The target is an NTP transferase domain-containing protein from unclassified Caldilineaceae: MQERFDAFITAGYDPDKLDRVSAAADVAHKSLVPLAAMPMAWHVVQALAESDRIGEVVVVGLEPGEIEFGVPVHHVPNQPNLWASQNAGLRKLRDLNPDDRYVIALSADIALLTGKIVDSFIEACEPFEHDVYWGIVRKEVMLTAFPESRRTYLPLREGSFCSSDLYLGRLTAGFHIQERIRYFIENRKNVLALVWKLGLPTMVRFLLRRLSIADIVDVAYRIAGVRGGPVVLPLAEAGMDVDKPEQLAQVREYLERHPDHPANTRSQGRTAAPGEV

The starting design is a 75-residue minibinder: NDDDDLSIGSGFFKILILLLEMFRTVVQIILVKMKMARDGPTEETTKELARLQRRFASLKRRLDRLMDKLSGESN

The predicted pose of the binder on its target:
Amino acid sequence: MQERFDAFITAGYDPDKLDRVSAAADVAHKSLVPLAAMPMAWHVVQALAESDRIGEVVVVGLEPGEIEFGVPVHHVPNQPNLWASQNAGLRKLRDLNPDDRYVIALSADIALLTGKIVDSFIEACEPFEHDVYWGIVRKEVMLTAFPESRRTYLPLREGSFCSSDLYLGRLTAGFHIQERIRYFIENRKNVLALVWKLGLPTMVRFLLRRLSIADIVDVAYRIAGVRGGPVVLPLAEAGMDVDKPEQLAQVREYLERHPDHPANTRSQGRTAAPGEV
Amino acid sequence: NDDDDLSIGSGFFKILILLLEMFRTVVQIILVKMKMARDGPTEETTKELARLQRRFASLKRRLDRLMDKLSGESN
């Protein structure tokens, strides 16, 4: 059973379009948004480095020297779009080791990521019976930690869940999924065709409120041609990405309420502590 | 609020949610139209049909924004 996982972080940006979070934080792109005095992408890399389960780390979309990470990373230049960034990350991991091993993909905007969350995610995927996994978080867990959060939840038999930006899969499954994402992009105007890909049993079970986590595995196979499924993560931090200014405010408020969170403690040496006792 | 999840796994789950909700909305539109064909239009069924049509348009816009993030294209 695989013990160490190489990872890539999508930290890219559109150079022709300033996103709302970057504008609100007065920075050139979202990866540079400060949390507890350090850039958002810096925190995500530190969270990966905190885990003994993580091997090589690839950062897609940042130039060397833009962020001083303090740990070894591989840099891949910014790509034209997110699909291309994900593909470049996969290609870089393949260049480092061509074996069809499990790798981790994540966004640089999971601002509250910790090594504990990374380890919990990997453990939830064991014994790796599927080719691909992604994290989901219970609605109640999210609302307890982030009461003002407004997220889209899928009602399943097991409860209501939102997505996490954590992804673990075989390298070849990653490339296969990239081709299926391209299909959805190319066919987005034909909604009926996309709905039919879900299959009639899925649609009926959804209407009857009988759709289960296990059914999602069947849907993933039908749509993407890979064996994949969600894994439930017990920590709200896994489900909080920063795409909007209100989410940035919620994350900052959360860090104020949790002074022992690793994002706060990693940064103490960076902000010059006012005399230690 | 619902255009913020963009990773391979998160993108798939978000697409799934949007497609399922769009499907539910289409079923509801069909049922309202069948009722109108059977009983004739009323103020209540006309308003409900308009509401459902707006909901479908909203879901479609959210799907389009997700696809725009992935592709970097404006359409």

The binder's first helix lies across a largely hydrophobic site that includes target Trp134, Leu154, Phe184, Leu198 and Phe206. Its second helix reaches target Leu82, Ile185 and Arg188, while its N-terminal loop meets polar target loops. All structures and outcomes described here come from computation rather than measurement. Each design is compared with its parent, the best design so far.

## Design 1: E21L

Binder Glu21, in the first helix, only grazes target Phe206. Swapping it for leucine is predicted to boost binding, and E21L is kept. Leu21 lightly brushes target Thr152, Tyr153, Pro155 and Phe206, so the benefit may come from removing a charge beside nonpolar groups more than from new packing.

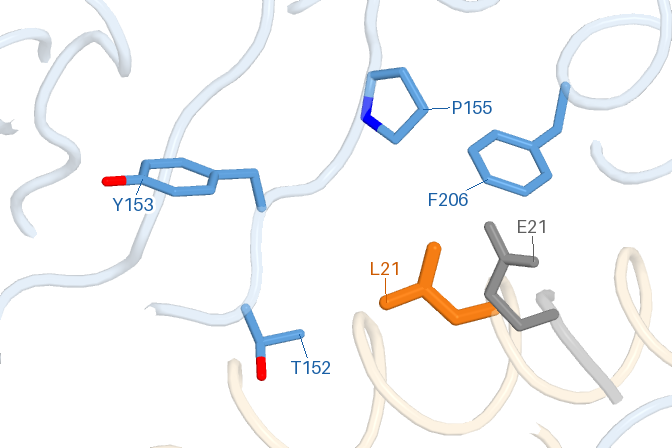
E21L, with the old side chain gray, the new one orange, and target Thr152, Tyr153, Pro155 and Phe206 blue. Only one of the repeated predictions is pictured each time, with dashes for its possible hydrogen bonds; the discussion ignores those that don't recur across predictions.

## Design 2: F23Q and K69R

Binder Phe23, in the first helix, rests against target Val195, Met203 and Leu207; Lys69, in the second, contacts target Leu82 and pairs with Asp243. The double swap outperforms the parent in silico and replaces it. Gln23 lies against target Val195, Leu198 and Met203 and hydrogen-bonds to the Val195 backbone. Arg69 retains the salt bridge, though near target Lys30. The new hydrogen bond may contribute, but neither swap is tested alone.

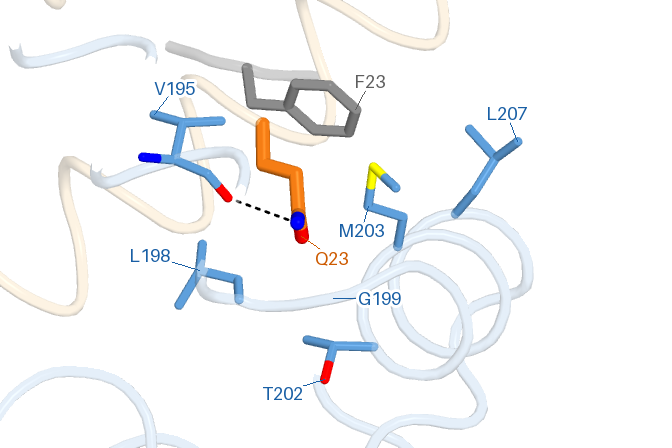
F23Q beside target Val195, Leu198, Met203 and Leu207.

## Design 3: L70F

Late in the second helix, binder Leu70 touches target Leu82 and Ile181 and shares a backbone hydrogen bond with Trp83. Phenylalanine here is expected to hurt, so leucine stays. The ring adds packing with target Trp83 and Ile185, but the binder's N-terminal loop loses contacts. The extra bulk may shift how the binder sits.

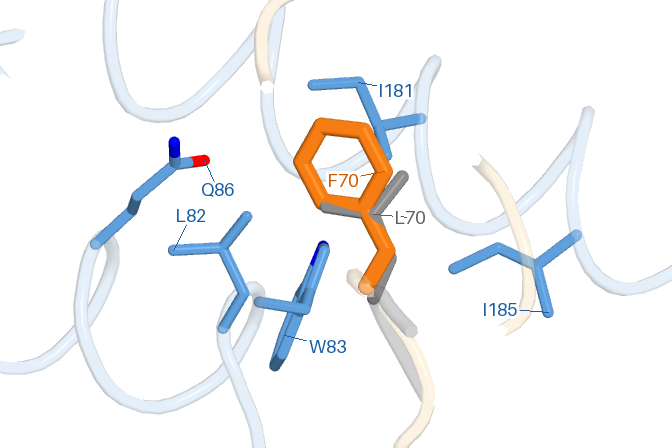
L70F among target Leu82, Trp83, Ile181 and Ile185.

## Design 4: L20F and S71N

Binder Leu20, in the first helix, nestles among target Leu154, Leu198 and Phe206; Ser71, ending the second, meets target Asn81 and Ile185. This design is a poorer predicted binder and is set aside. Phe20 leaves target Phe206 and reaches Thr202, Leu211, Ile216 and Val219, while Asn71 adds a hydrogen bond to target Arg182. The ring may fit poorly, though either swap could be responsible.

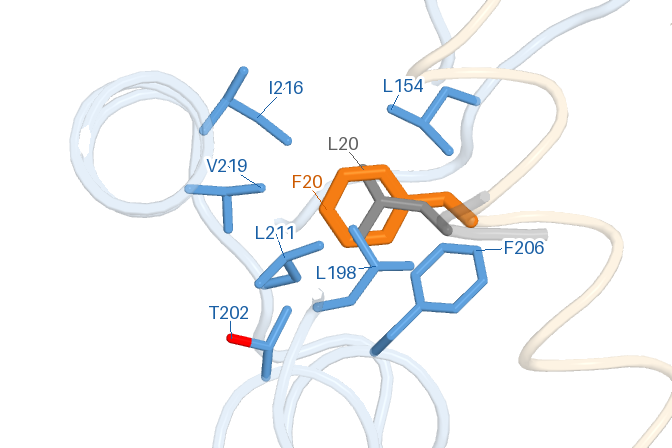
L20F with target Leu154, Leu198, Phe206, Leu211 and Ile216.

## Design 5: I8L

Binder Ile8, in the N-terminal loop, leans on target Leu82. Leucine leaves predicted binding about the same, and the parent stands. Leu8 merely skims target Gln86, suggesting that the original contact matters little.

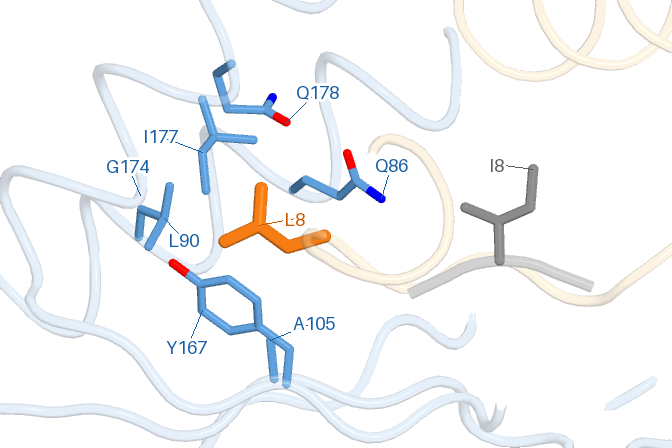
I8L near target Gln86 and Tyr167, with the old binder overlaid on the new pose.

## Design 6: M67V

Binder Met67 extends from the second helix to target Phe184, Ile185 and Arg188. The swap to valine is predicted to diminish binding and is dropped. Val67 no longer reaches target Phe184. Its shorter side chain is a likely cause, and beta-branched residues also suit helices less well.

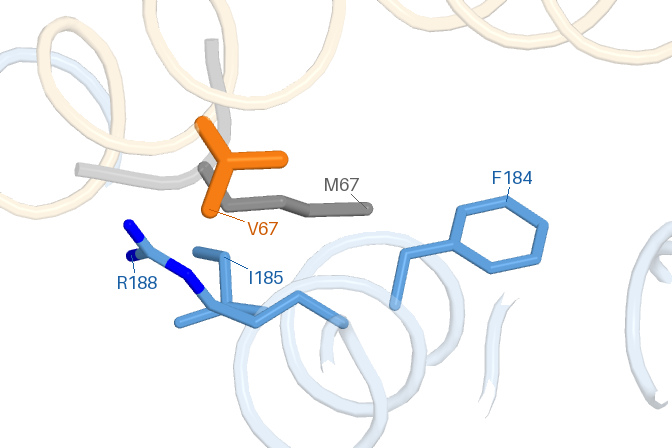
M67V facing target Phe184, Ile185 and Arg188.

## Design 7: I8Y

Tyrosine replaces binder Ile8, the loop residue touching target Leu82. The design roughly matches the parent in silico and is not kept. Tyr8 contacts target Lys30 and makes hydrogen bonds with Gly12 and Asp109. Such bonds may only repay the cost of displacing water.

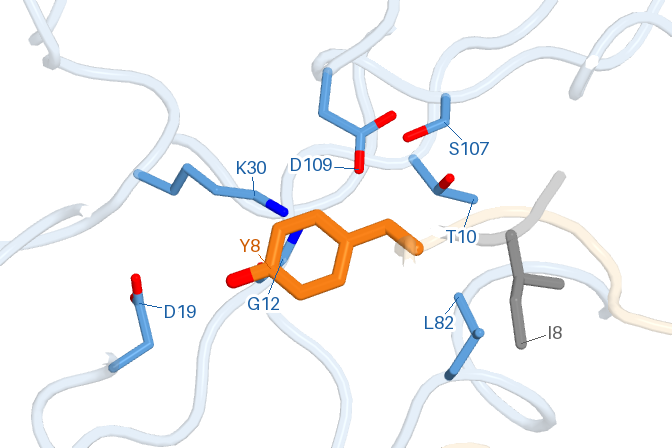
I8Y near target Gly12, Lys30 and Asp109, with the old binder overlaid on the new pose.

## Design 8: L16D and L70E

Binder Leu16, in the first helix, sits against target Val219 and Ala220, and binder Leu70 against target Leu82 and Ile181. Making both acidic gives a far poorer predicted binder, which is discarded. No reliable arrangement of the complex emerges, so new contacts are unknown. Burying charges against nonpolar surfaces is probably costly, but each swap's share is unclear.

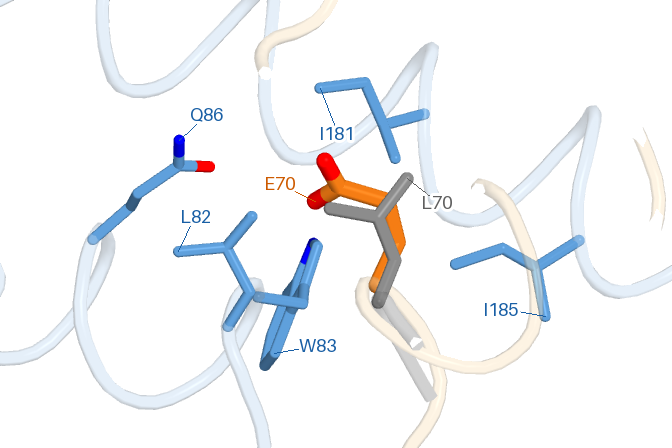
L70E with target Leu82, Trp83, Ile181 and Ile185.

## Design 9: I8S and S71G

Binder Ile8 touches target Leu82, while binder Ser71 meets target Ile185 and hydrogen-bonds through its backbone to Asn81. Together the swaps are expected to make little difference, and neither is kept. Ser8 hydrogen-bonds to target Ser107 and Asp109; Gly71 retains only faint contact. Both positions may be tolerant, or the effects may cancel.

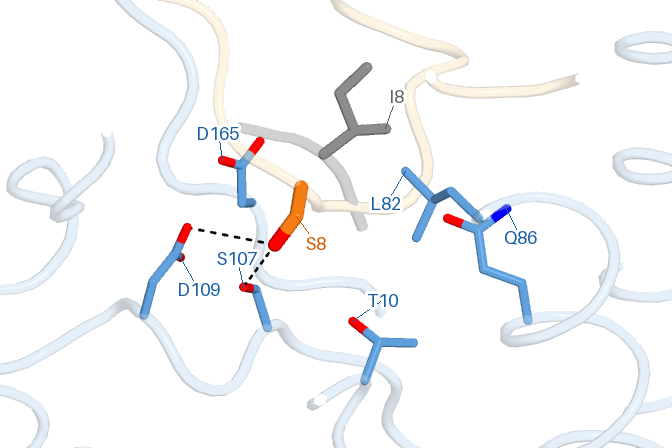
I8S beside target Leu82, Ser107 and Asp109.

## Design 10: D4W and K60Y

Binder Asp4, in the N-terminal loop, forms a salt bridge with target Lys244; Lys60, in the second helix, touches target Val191. The pair underperforms in silico, leaving the parent in place. Trp4 trades the salt bridge for contact with target Thr152, Tyr60 stays on target Val191, and binder Gln23 loses its hydrogen bond. These changes do not single out a cause.

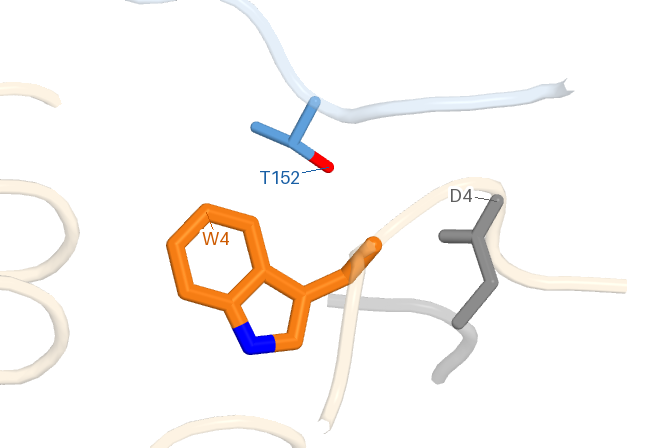
D4W near target Thr152, with the old binder overlaid on the new pose.

## Design 11: L21F

In the parent, binder Leu21 lies against target Phe206. Phenylalanine is predicted to bind about equally well, so leucine remains. Phe21 adds contacts with target Leu154 and Pro155, and their lack of benefit fits the idea that losing glutamate matters more here than added packing.

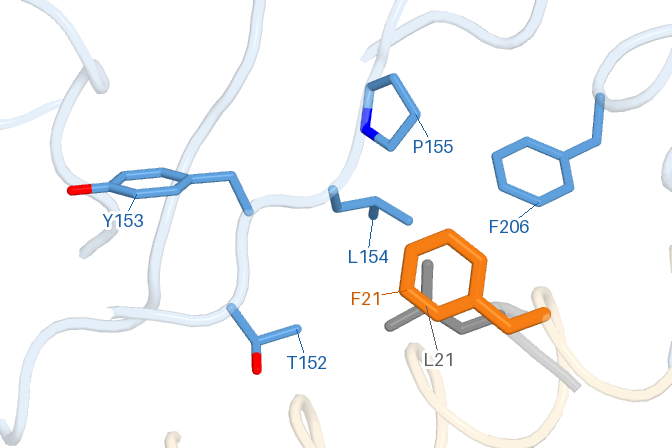
L21F alongside target Leu154, Pro155 and Phe206.

## Design 12: D4W and K14Y

Binder Asp4 pairs with target Lys244; Lys14, early in the first helix, touches target Ser163 and pairs with Asp165. Predicted binding is essentially unchanged, and the parent is retained. Tyr14 rests on target Thr152, while Trp4 hardly reaches the target. Neither salt bridge appears essential, and D4W by itself may not explain Design 10.

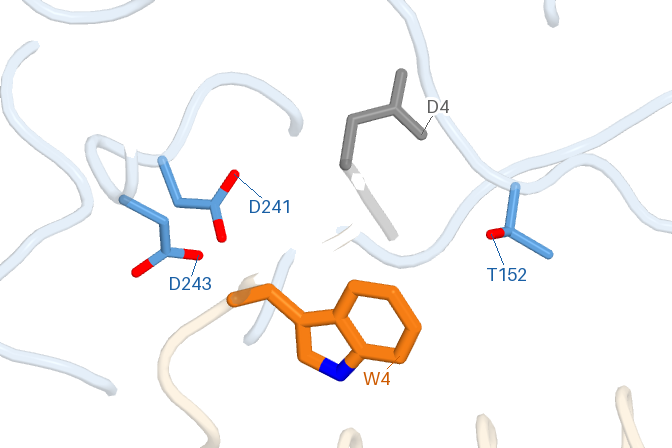
D4W near target Thr152, Asp241 and Asp243, with the old binder overlaid on the new pose.

## Design 13: L20Y

Tyrosine replaces binder Leu20 amid target Leu154, Leu198 and Phe206. The swap is expected to hurt and is not adopted. Tyr20 keeps target Leu154 and gains Leu211 but loses Leu198 and Phe206. Alongside Design 4, this suggests that the hydrophobic patch accommodates leucine better than an aromatic ring.

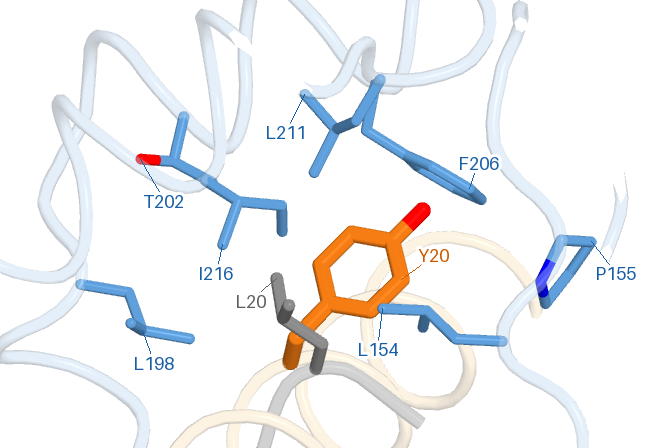
L20Y among target Leu154, Leu198, Phe206 and Leu211.

## Design 14: L16H

Binder Leu16, which contacts target Val219 and Ala220, becomes histidine. The design underperforms in silico, so the parent stays. His16 touches target Ile223 instead. A polar ring probably suits this nonpolar helix face poorly, consistent with Design 8.

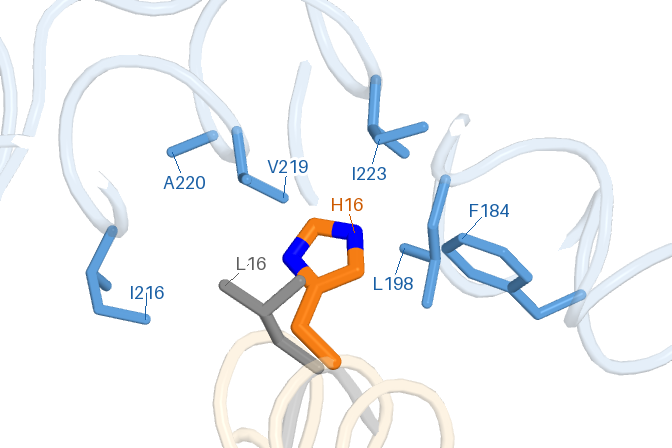
L16H beside target Val219, Ala220 and Ile223.

## Design 15: K14D

This swap reverses the charge of binder Lys14, which touches target Ser163 and forms a salt bridge with Asp165. It is predicted to boost binding greatly and is kept. Asp14 hydrogen-bonds to target Ser163, and the binder's N-terminal loop rearranges, bringing Leu6 against target Arg150 and Arg151. Those changes may outweigh repulsion from nearby target Asp165, but the contacts do not fully explain so large a gain.

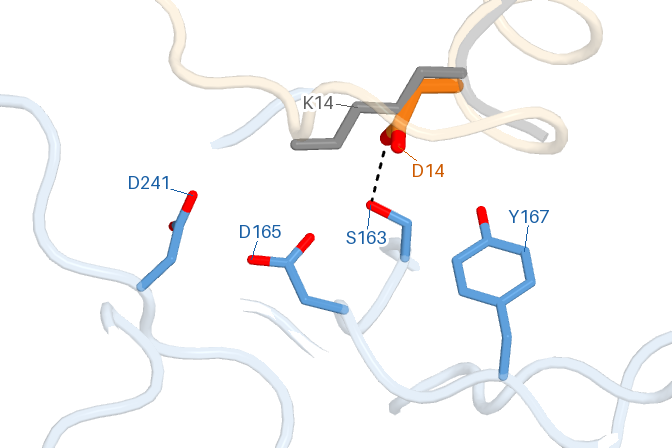
K14D with target Ser163, Asp165, Tyr167 and Asp241.

## What the target wants

Design 15 is the best overall. Carrying K14D, E21L, F23Q and K69R, it is a far better predicted binder than the start, with a confidently modelled interface.

Its sequence is: NDDDDLSIGSGFFDILILLLLMQRTVVQIILVKMKMARDGPTEETTKELARLQRRFASLKRRLDRLMDRLSGESN

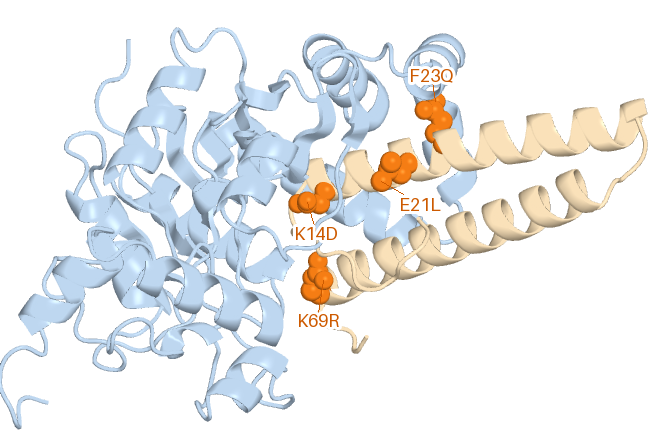
The final complex, with the target pale blue, the binder pale orange and side chains that differ from the start as orange spheres.

The predictions favor a hydrophobic binder face spanning both helices. Phe12, Phe13 and Ile15 contribute modelled packing around target Trp134 and Phe184, though none is varied. Among tested binder positions, leucine is preferred at 16, 20 and 70, and methionine's reach at 67.

Around that face, the predictions favor aspartate at binder position 14, within hydrogen-bonding reach of target Ser163, a nonpolar residue at 21, and Gln23 with Arg69 as a pair. Loop position 8 accepts varied side chains. The predictions argue against polar residues at 16, aromatic rings at 20 or 70, valine at 67 and, above all, acids at both 16 and 70.